# Reading a minibinder's interface with a DUF4398 domain

The target is a DUF4398 domain-containing protein from Candidatus Schekmanbacteria, possibly just one domain of it. The binder is a helical minibinder of 65 residues.

Target sequence: MERLKMKNTKLPDYKEKQRLVFMSQVSGETLAEYGDNCFAKGRYDDAVDFYEKASNKTGLKKIADLAVEEGDLFLYKKVFRFLGEEQISPETANRIGARAFDLGKYSFAKKAFEIAGNEDMINKISINTEGENFVKA

Starting binder: SLTREEWLKKYTPQQRQRMRKQIRRELEEKEAELSEEAFRRLRRRVRRALAQADADLAFALLDAA

The target's site includes acidic residues (Asp45, Asp72), hydrophobic ones (Phe74, Leu75, Phe108), lysines (Lys105, Lys110, Lys111) and a loop from Ile127 to Val135. Every structure here is modeled, and every binding outcome is a prediction, not a measurement.

All edits are in the binder. Each mutant is built from and compared with the reference, meaning the best design so far.

## Arg18 to Ser and Leu57 to Val

This mutant is predicted to be less able to bind the target. In helix 2 of the reference, Arg18 forms salt bridges with target Asp45 and Asp72 and rests against Phe74 and Leu75. Serine has neither the charge nor the reach for this. Leu57, in helix 4, has no steady partner, so Arg18 is the likelier cause, although the mutant gives no reliable pose to check.

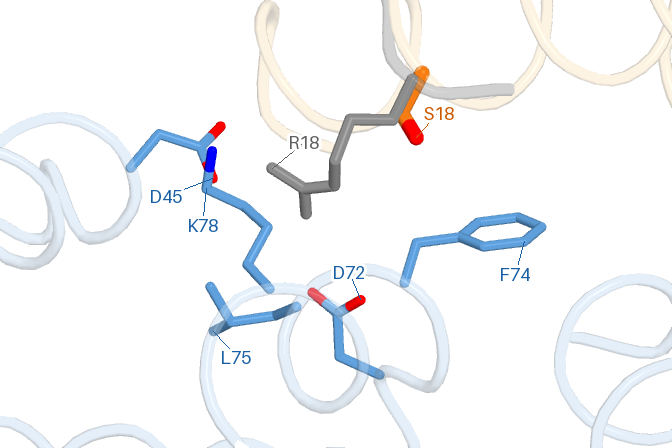
Arg18 to Ser on the reference pose near target Asp45, Asp72 and Phe74, with the old side chain gray, the new one orange and target residues blue. In every panel, a dashed line is a polar contact in that particular model; some don't hold up in repeat predictions, and the text doesn't count them.

## Ser1 to Glu, Gln22 to Thr and Leu57 to Phe

Predicted affinity is compromised. Ser1 lies against target Glu132, which a glutamate might repel, and Gln22 touches target Phe74, which the shorter threonine might miss. Phe57 adds bulk. The placement of this mutant is uncertain, and the edits cannot be separated.

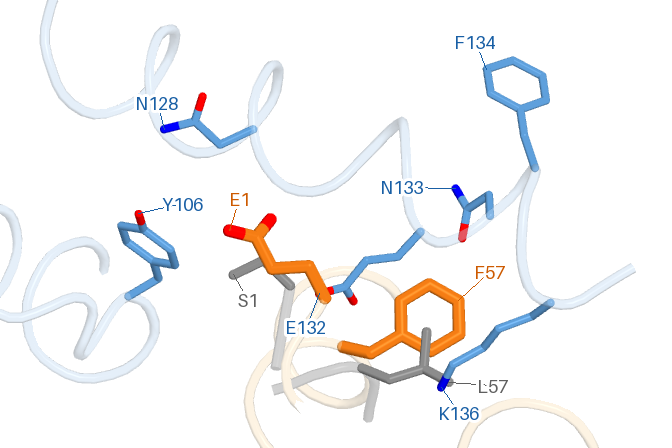
Leu57 to Phe and Ser1 to Glu, with target Asn128, Glu132, Asn133 and Phe134.

## Lys10 to Ser, Glu26 to Ala and Ala60 to Gly

Binding is expected to decrease, and no dependable pose emerges. Lys10, in helix 1, hydrogen-bonds to the backbone of target Gly104, while Glu26 pairs with target Lys111. Serine is probably too short for the first job, and alanine cannot do the second. Glycine may also loosen helix 4.

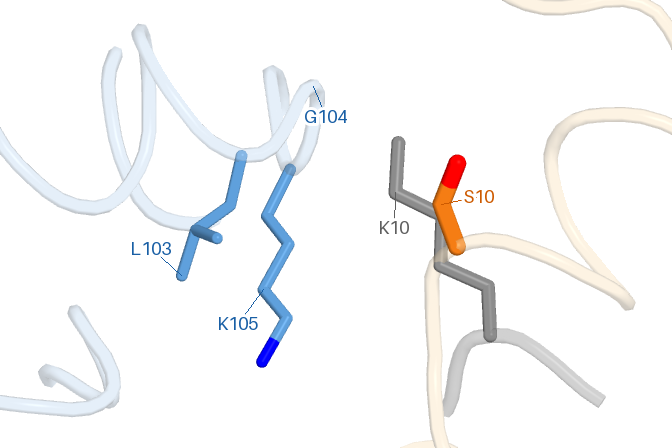
Lys10 to Ser beside target Leu103, Gly104 and Lys105.

## Ser1 to Thr, Arg18 to Gln and Ala60 to Gly

The model has this mutant associating less readily than the reference. Glutamine can donate hydrogen bonds but cannot reproduce the salt bridges from Arg18 to the target's aspartates. That is a plausible cause, though Thr1 and Gly60 come with it and the pose is unresolved.

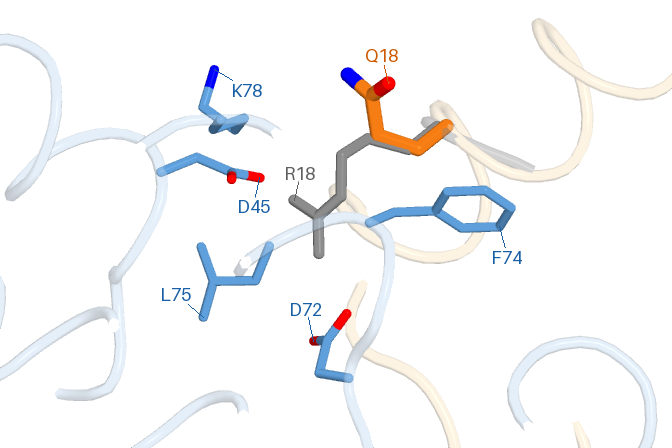
Arg18 to Gln on the reference pose, near target Asp45, Asp72 and Phe74.

## Gln15 to Glu, Met19 to Arg and Asp63 to Phe

These edits are predicted to leave the binder less able to bind, with no trustworthy pose. Gln15 hydrogen-bonds to target Asp72, so glutamate would bring two acids together. Arg19 would put a charge where methionine covers target Phe74 and Phe108. Phe63 gives up a salt bridge with target Lys110. Any of these could explain the drop.

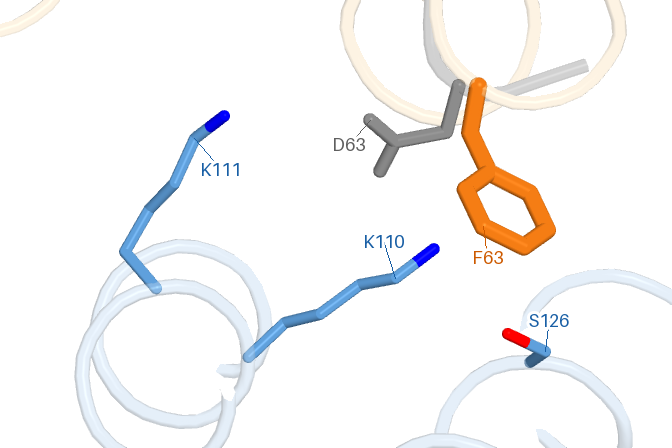
Asp63 to Phe on the reference pose, near target Lys110, Lys111 and Ser126.

## Gln14 to Glu, Glu26 to His and Ala60 to Pro

Computed affinity falls. Gln14 hydrogen-bonds to the backbone of target Asp45, so glutamate would sit near a like charge. His26 is a poor substitute in the salt bridge with target Lys111, and proline tends to break a helix. Without a reliable pose, these explanations remain open.

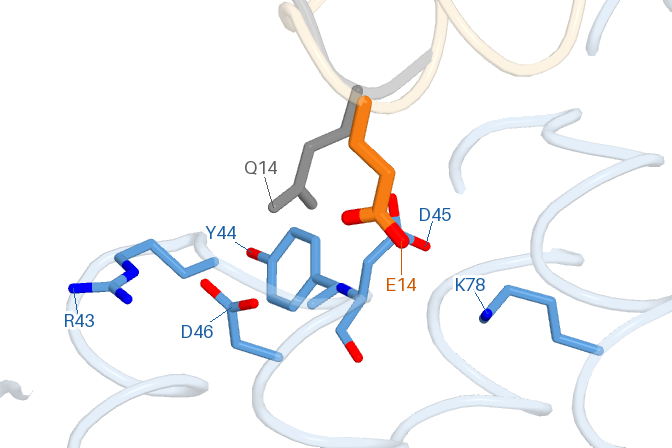
Gln14 to Glu on the reference pose, near target Arg43, Tyr44 and Asp45.

## Ala55 to Leu

Binding is expected to increase, and this mutant becomes the reference. Both alanine and leucine only graze target Ser107 from helix 4, so the contacts do not explain the gain. Better packing within the binder is one possibility.

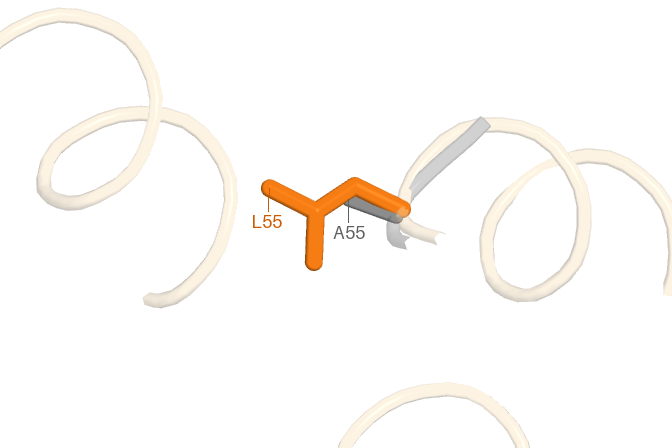
Ala55 to Leu, with no target residue close enough to be drawn.

## Tyr11 to Met

This mutant is predicted to associate far less readily, and it cannot be placed with confidence. Tyr11, in the loop before helix 2, lies against target Lys105 and Phe108 and hydrogen-bonds to the backbone of Ser107. Methionine is hydrophobic but lacks both the ring and the hydroxyl, which suggests that one or both matter.

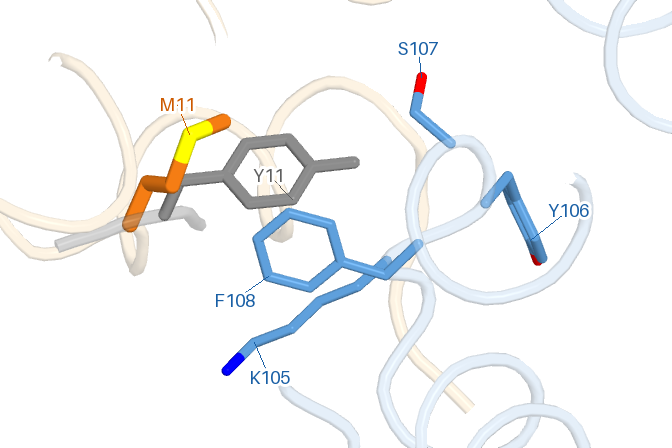
Tyr11 to Met on the reference pose, beside target Lys105, Ser107 and Phe108.

## Gln14 to Glu and Gln52 to Met

This pair is predicted to make the binder better able to bind, and both edits are carried forward. Glu14 keeps glutamine's hydrogen bonds to the backbone of target Tyr44 and Asp45 and its contact with Arg43. It also packs against Tyr44 and Asp45, despite the latter's like charge. Position 52, in helix 3, has no steady partner before or after. Elsewhere, binder Leu57 and Ala60 now meet target Thr129 and Ile127.

Neither edit can claim the gain alone. Still, Glu14 is evidently tolerated here, which points to His26 or Pro60 as the problem in the earlier triple mutant.

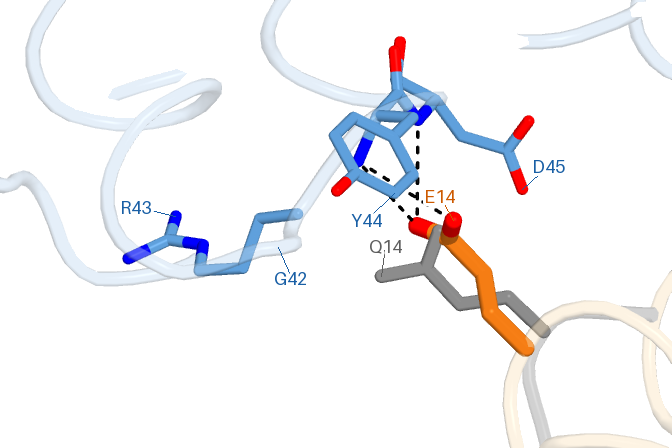
Gln14 to Glu with target Gly42, Arg43, Tyr44 and Asp45.

## Glu14 to Gln, Met19 to Leu and Met52 to Gln

Predicted affinity is severely compromised, and the pose becomes uncertain. Two edits simply restore the previous reference, which did dock reliably, so Leu19 is the only new feature. Flexible methionine probably fits against target Phe74 and Phe108 in a way that branched leucine cannot.

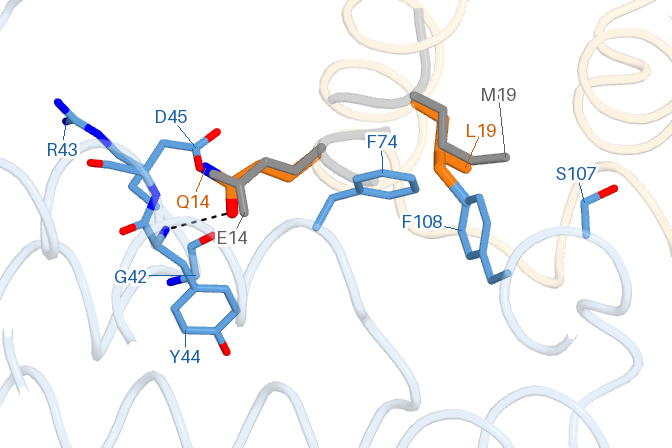
Glu14 to Gln and Met19 to Leu, with target Arg43, Asp45, Phe74 and Phe108.

## Trp7 to Tyr, Leu57 to Arg and Leu62 to Ile

Binding is expected to increase greatly, and all three edits enter the reference. Leu57 only rested on target Thr129. Arg57 keeps that contact, adds Asn133 and hydrogen-bonds to the backbone of Asn128, Glu130 and Gly131. Arginine's long side chain ends in several donors, which suits the exposed carbonyls of a loop.

Tyr7 loses tryptophan's faint touch on target Asn133, position 62 remains without a steady partner, and binder Lys10 loses its bond to target Gly104. Arg57 is thus the likeliest source of the gain, though it is not tested alone.

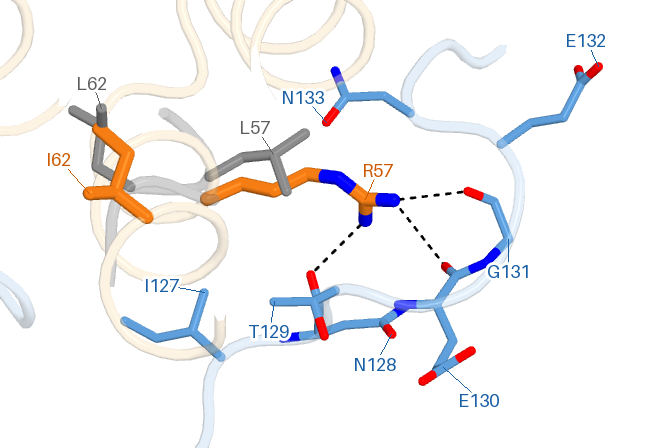
Leu57 to Arg and Leu62 to Ile, with the target loop from Ile127 to Asn133.

## Tyr11 to Arg

In the model, this mutant associates far less readily than the reference. Tyr11 packs against target Lys105 and Phe108 and now bonds to the backbone of both Tyr106 and Ser107. With arginine the binder takes a different pose, leaving Arg11 near the like charge of target Lys17. As with methionine, a flexible chain seems unable to replace the hydroxyl-bearing ring.

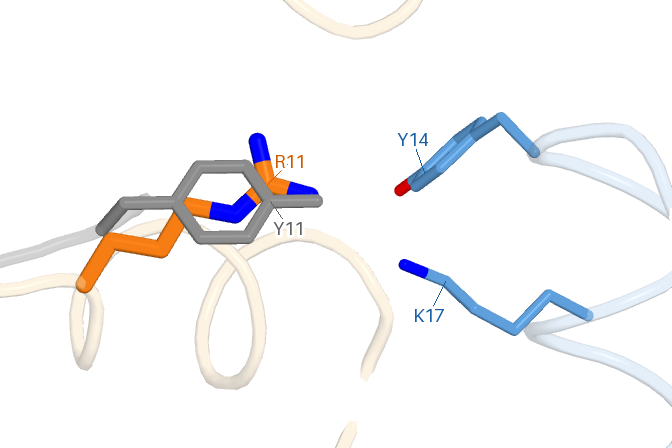
Tyr11 to Arg, with the old binder laid onto the new pose, near target Tyr14 and Lys17.

## Asp56 to Trp

This edit is predicted to leave the binder much less able to bind, with no credible pose. Asp56, in helix 4, hydrogen-bonds to both the backbone and the side chain of target Ser107 and touches Ile127. Tryptophan cannot accept those bonds and is probably too large for the space.

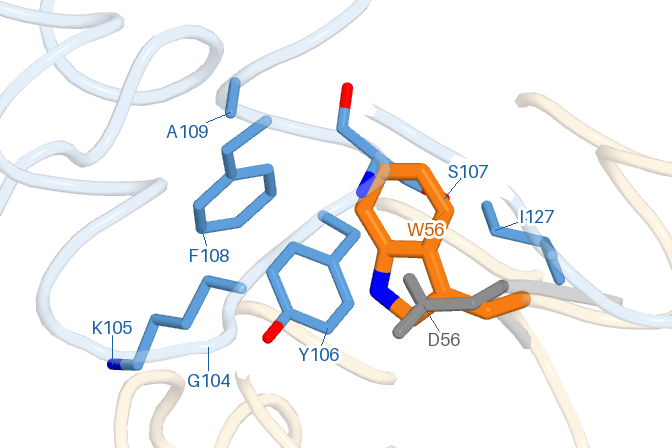
Asp56 to Trp on the reference pose, near target Tyr106, Ser107 and Ile127.

## Glu14 to Val, Arg18 to Leu and Asp63 to Asn

Computed affinity drops steeply, and the model settles on no pose. Valine cannot make the side-chain hydrogen bonds of Glu14. Leu18 might still touch target Phe74 and Leu75 but cannot pair with Asp45 or Asp72. Asn63 avoids repelling target Glu114 at the cost of the salt bridge to Lys110. The losses probably compound.

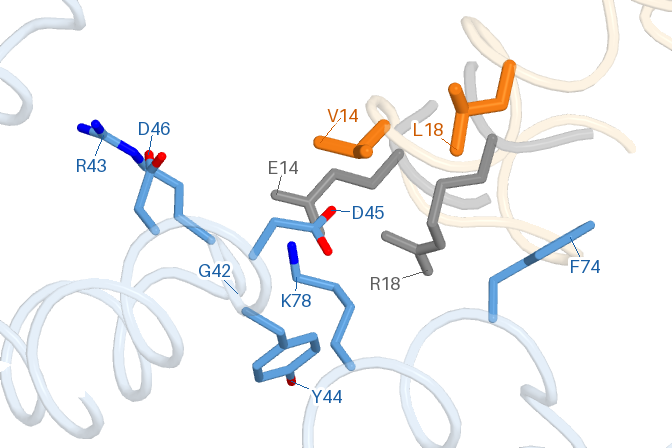
Glu14 to Val and Arg18 to Leu, with target Arg43, Tyr44, Asp45 and Phe74.

## Arg57 to Glu and Leu61 to Val

Binding is expected to decrease sharply. Glu57 holds none of arginine's loop contacts, as befits a side chain that cannot donate to carbonyls, and Val61 loses leucine's contact with target Thr129. The pose shifts, and binder Arg45, Met52 and Asp56 let go of target Thr129, Phe134 and Ile127, respectively. Binder Lys10 regains target Gly104 and Asp63 pairs with target Lys111, but these apparently cannot make up for releasing the loop.

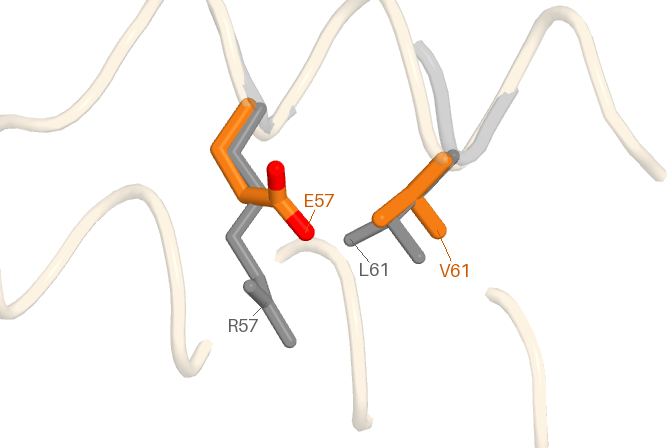
Arg57 to Glu and Leu61 to Val, with the old binder laid onto the new pose and no target residue close enough to be drawn.

## Gln15 to His and Asp63 to Leu

This mutant is predicted to associate much less readily, and its placement is unreliable. Gln15 hydrogen-bonds to target Asp72 and Lys105 while lying against Phe108. An amide can donate and accept at once, and histidine's rigid ring may not match its geometry. Leu63 also forfeits the salt bridge with target Lys110, so either edit could be responsible.

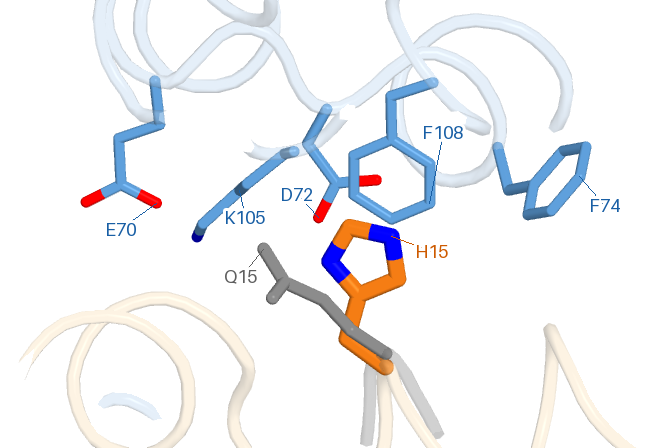
Gln15 to His on the reference pose, near target Asp72, Lys105 and Phe108.

## Arg18 to His

This edit is predicted to make the binder far less able to bind. His18 still touches target Phe74 but loses Leu75 and the salt bridges to Asp45 and Asp72. The pose shifts: binder Glu14, Gln15 and Arg45 lose contacts with target Arg43, Lys105 and Thr129, respectively, while binder Lys10 regains its bond to Gly104. This single edit supports what the serine, glutamine and leucine mutants suggested, that the position needs length and positive charge.

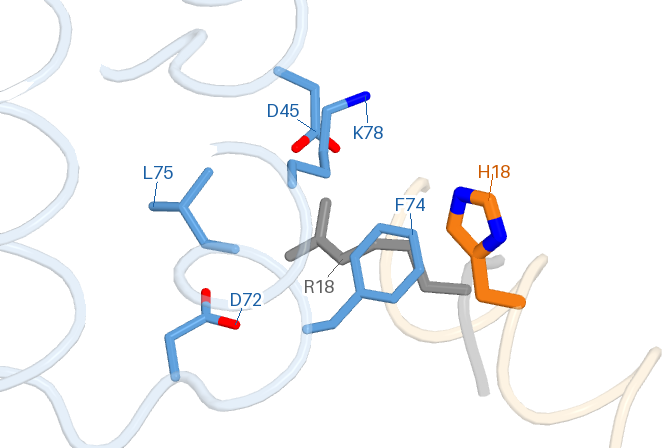
Arg18 to His with target Asp45, Asp72, Phe74 and Leu75.

## The resulting design

The best design carries Trp7 to Tyr, Gln14 to Glu, Gln52 to Met, Ala55 to Leu, Leu57 to Arg and Leu62 to Ile. It is predicted to bind far better than the start, and its interface is modeled with confidence.

Final binder: SLTREEYLKKYTPEQRQRMRKQIRRELEEKEAELSEEAFRRLRRRVRRALAMADLDRAFALIDAA

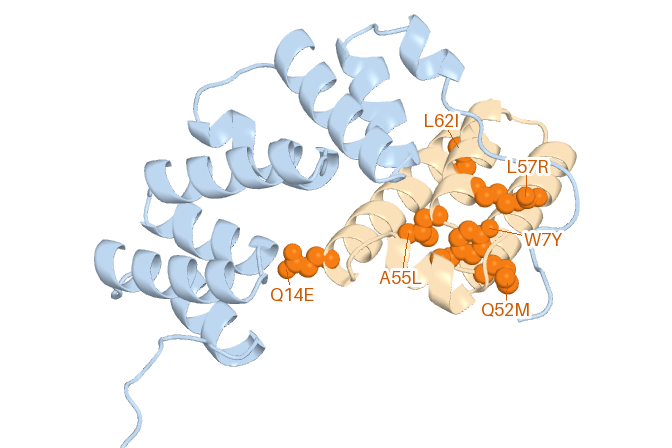
The final complex, with the target pale blue, the binder pale orange and the side chains that differ from the start as orange spheres.

## What this target wants from a binder

Single edits give the firmest guidance. The predictions favor a long cation, Arg18, between target Asp45 and Asp72; a hydrogen-bonding aromatic, Tyr11, against target Lys105 and Phe108; and a small acceptor, Asp56, at target Ser107. They also favor Leu55, for reasons the contacts do not reveal.

Combined edits point to flexible Met19 over the target's phenylalanines and to Arg57 donating hydrogen bonds to its loop backbone, with Leu61 alongside. More tentatively, the predictions favor glutamate at binder position 14, glutamine at 15, and acids at 26 and 63 facing target Lys111 and Lys110.

They argue against removing the charge at binder position 18, the ring at 11 or the methionine at 19, and against bulk at 56. An acid at 57 and glycine or proline at 60 also look unfavorable, although each appears only alongside other edits.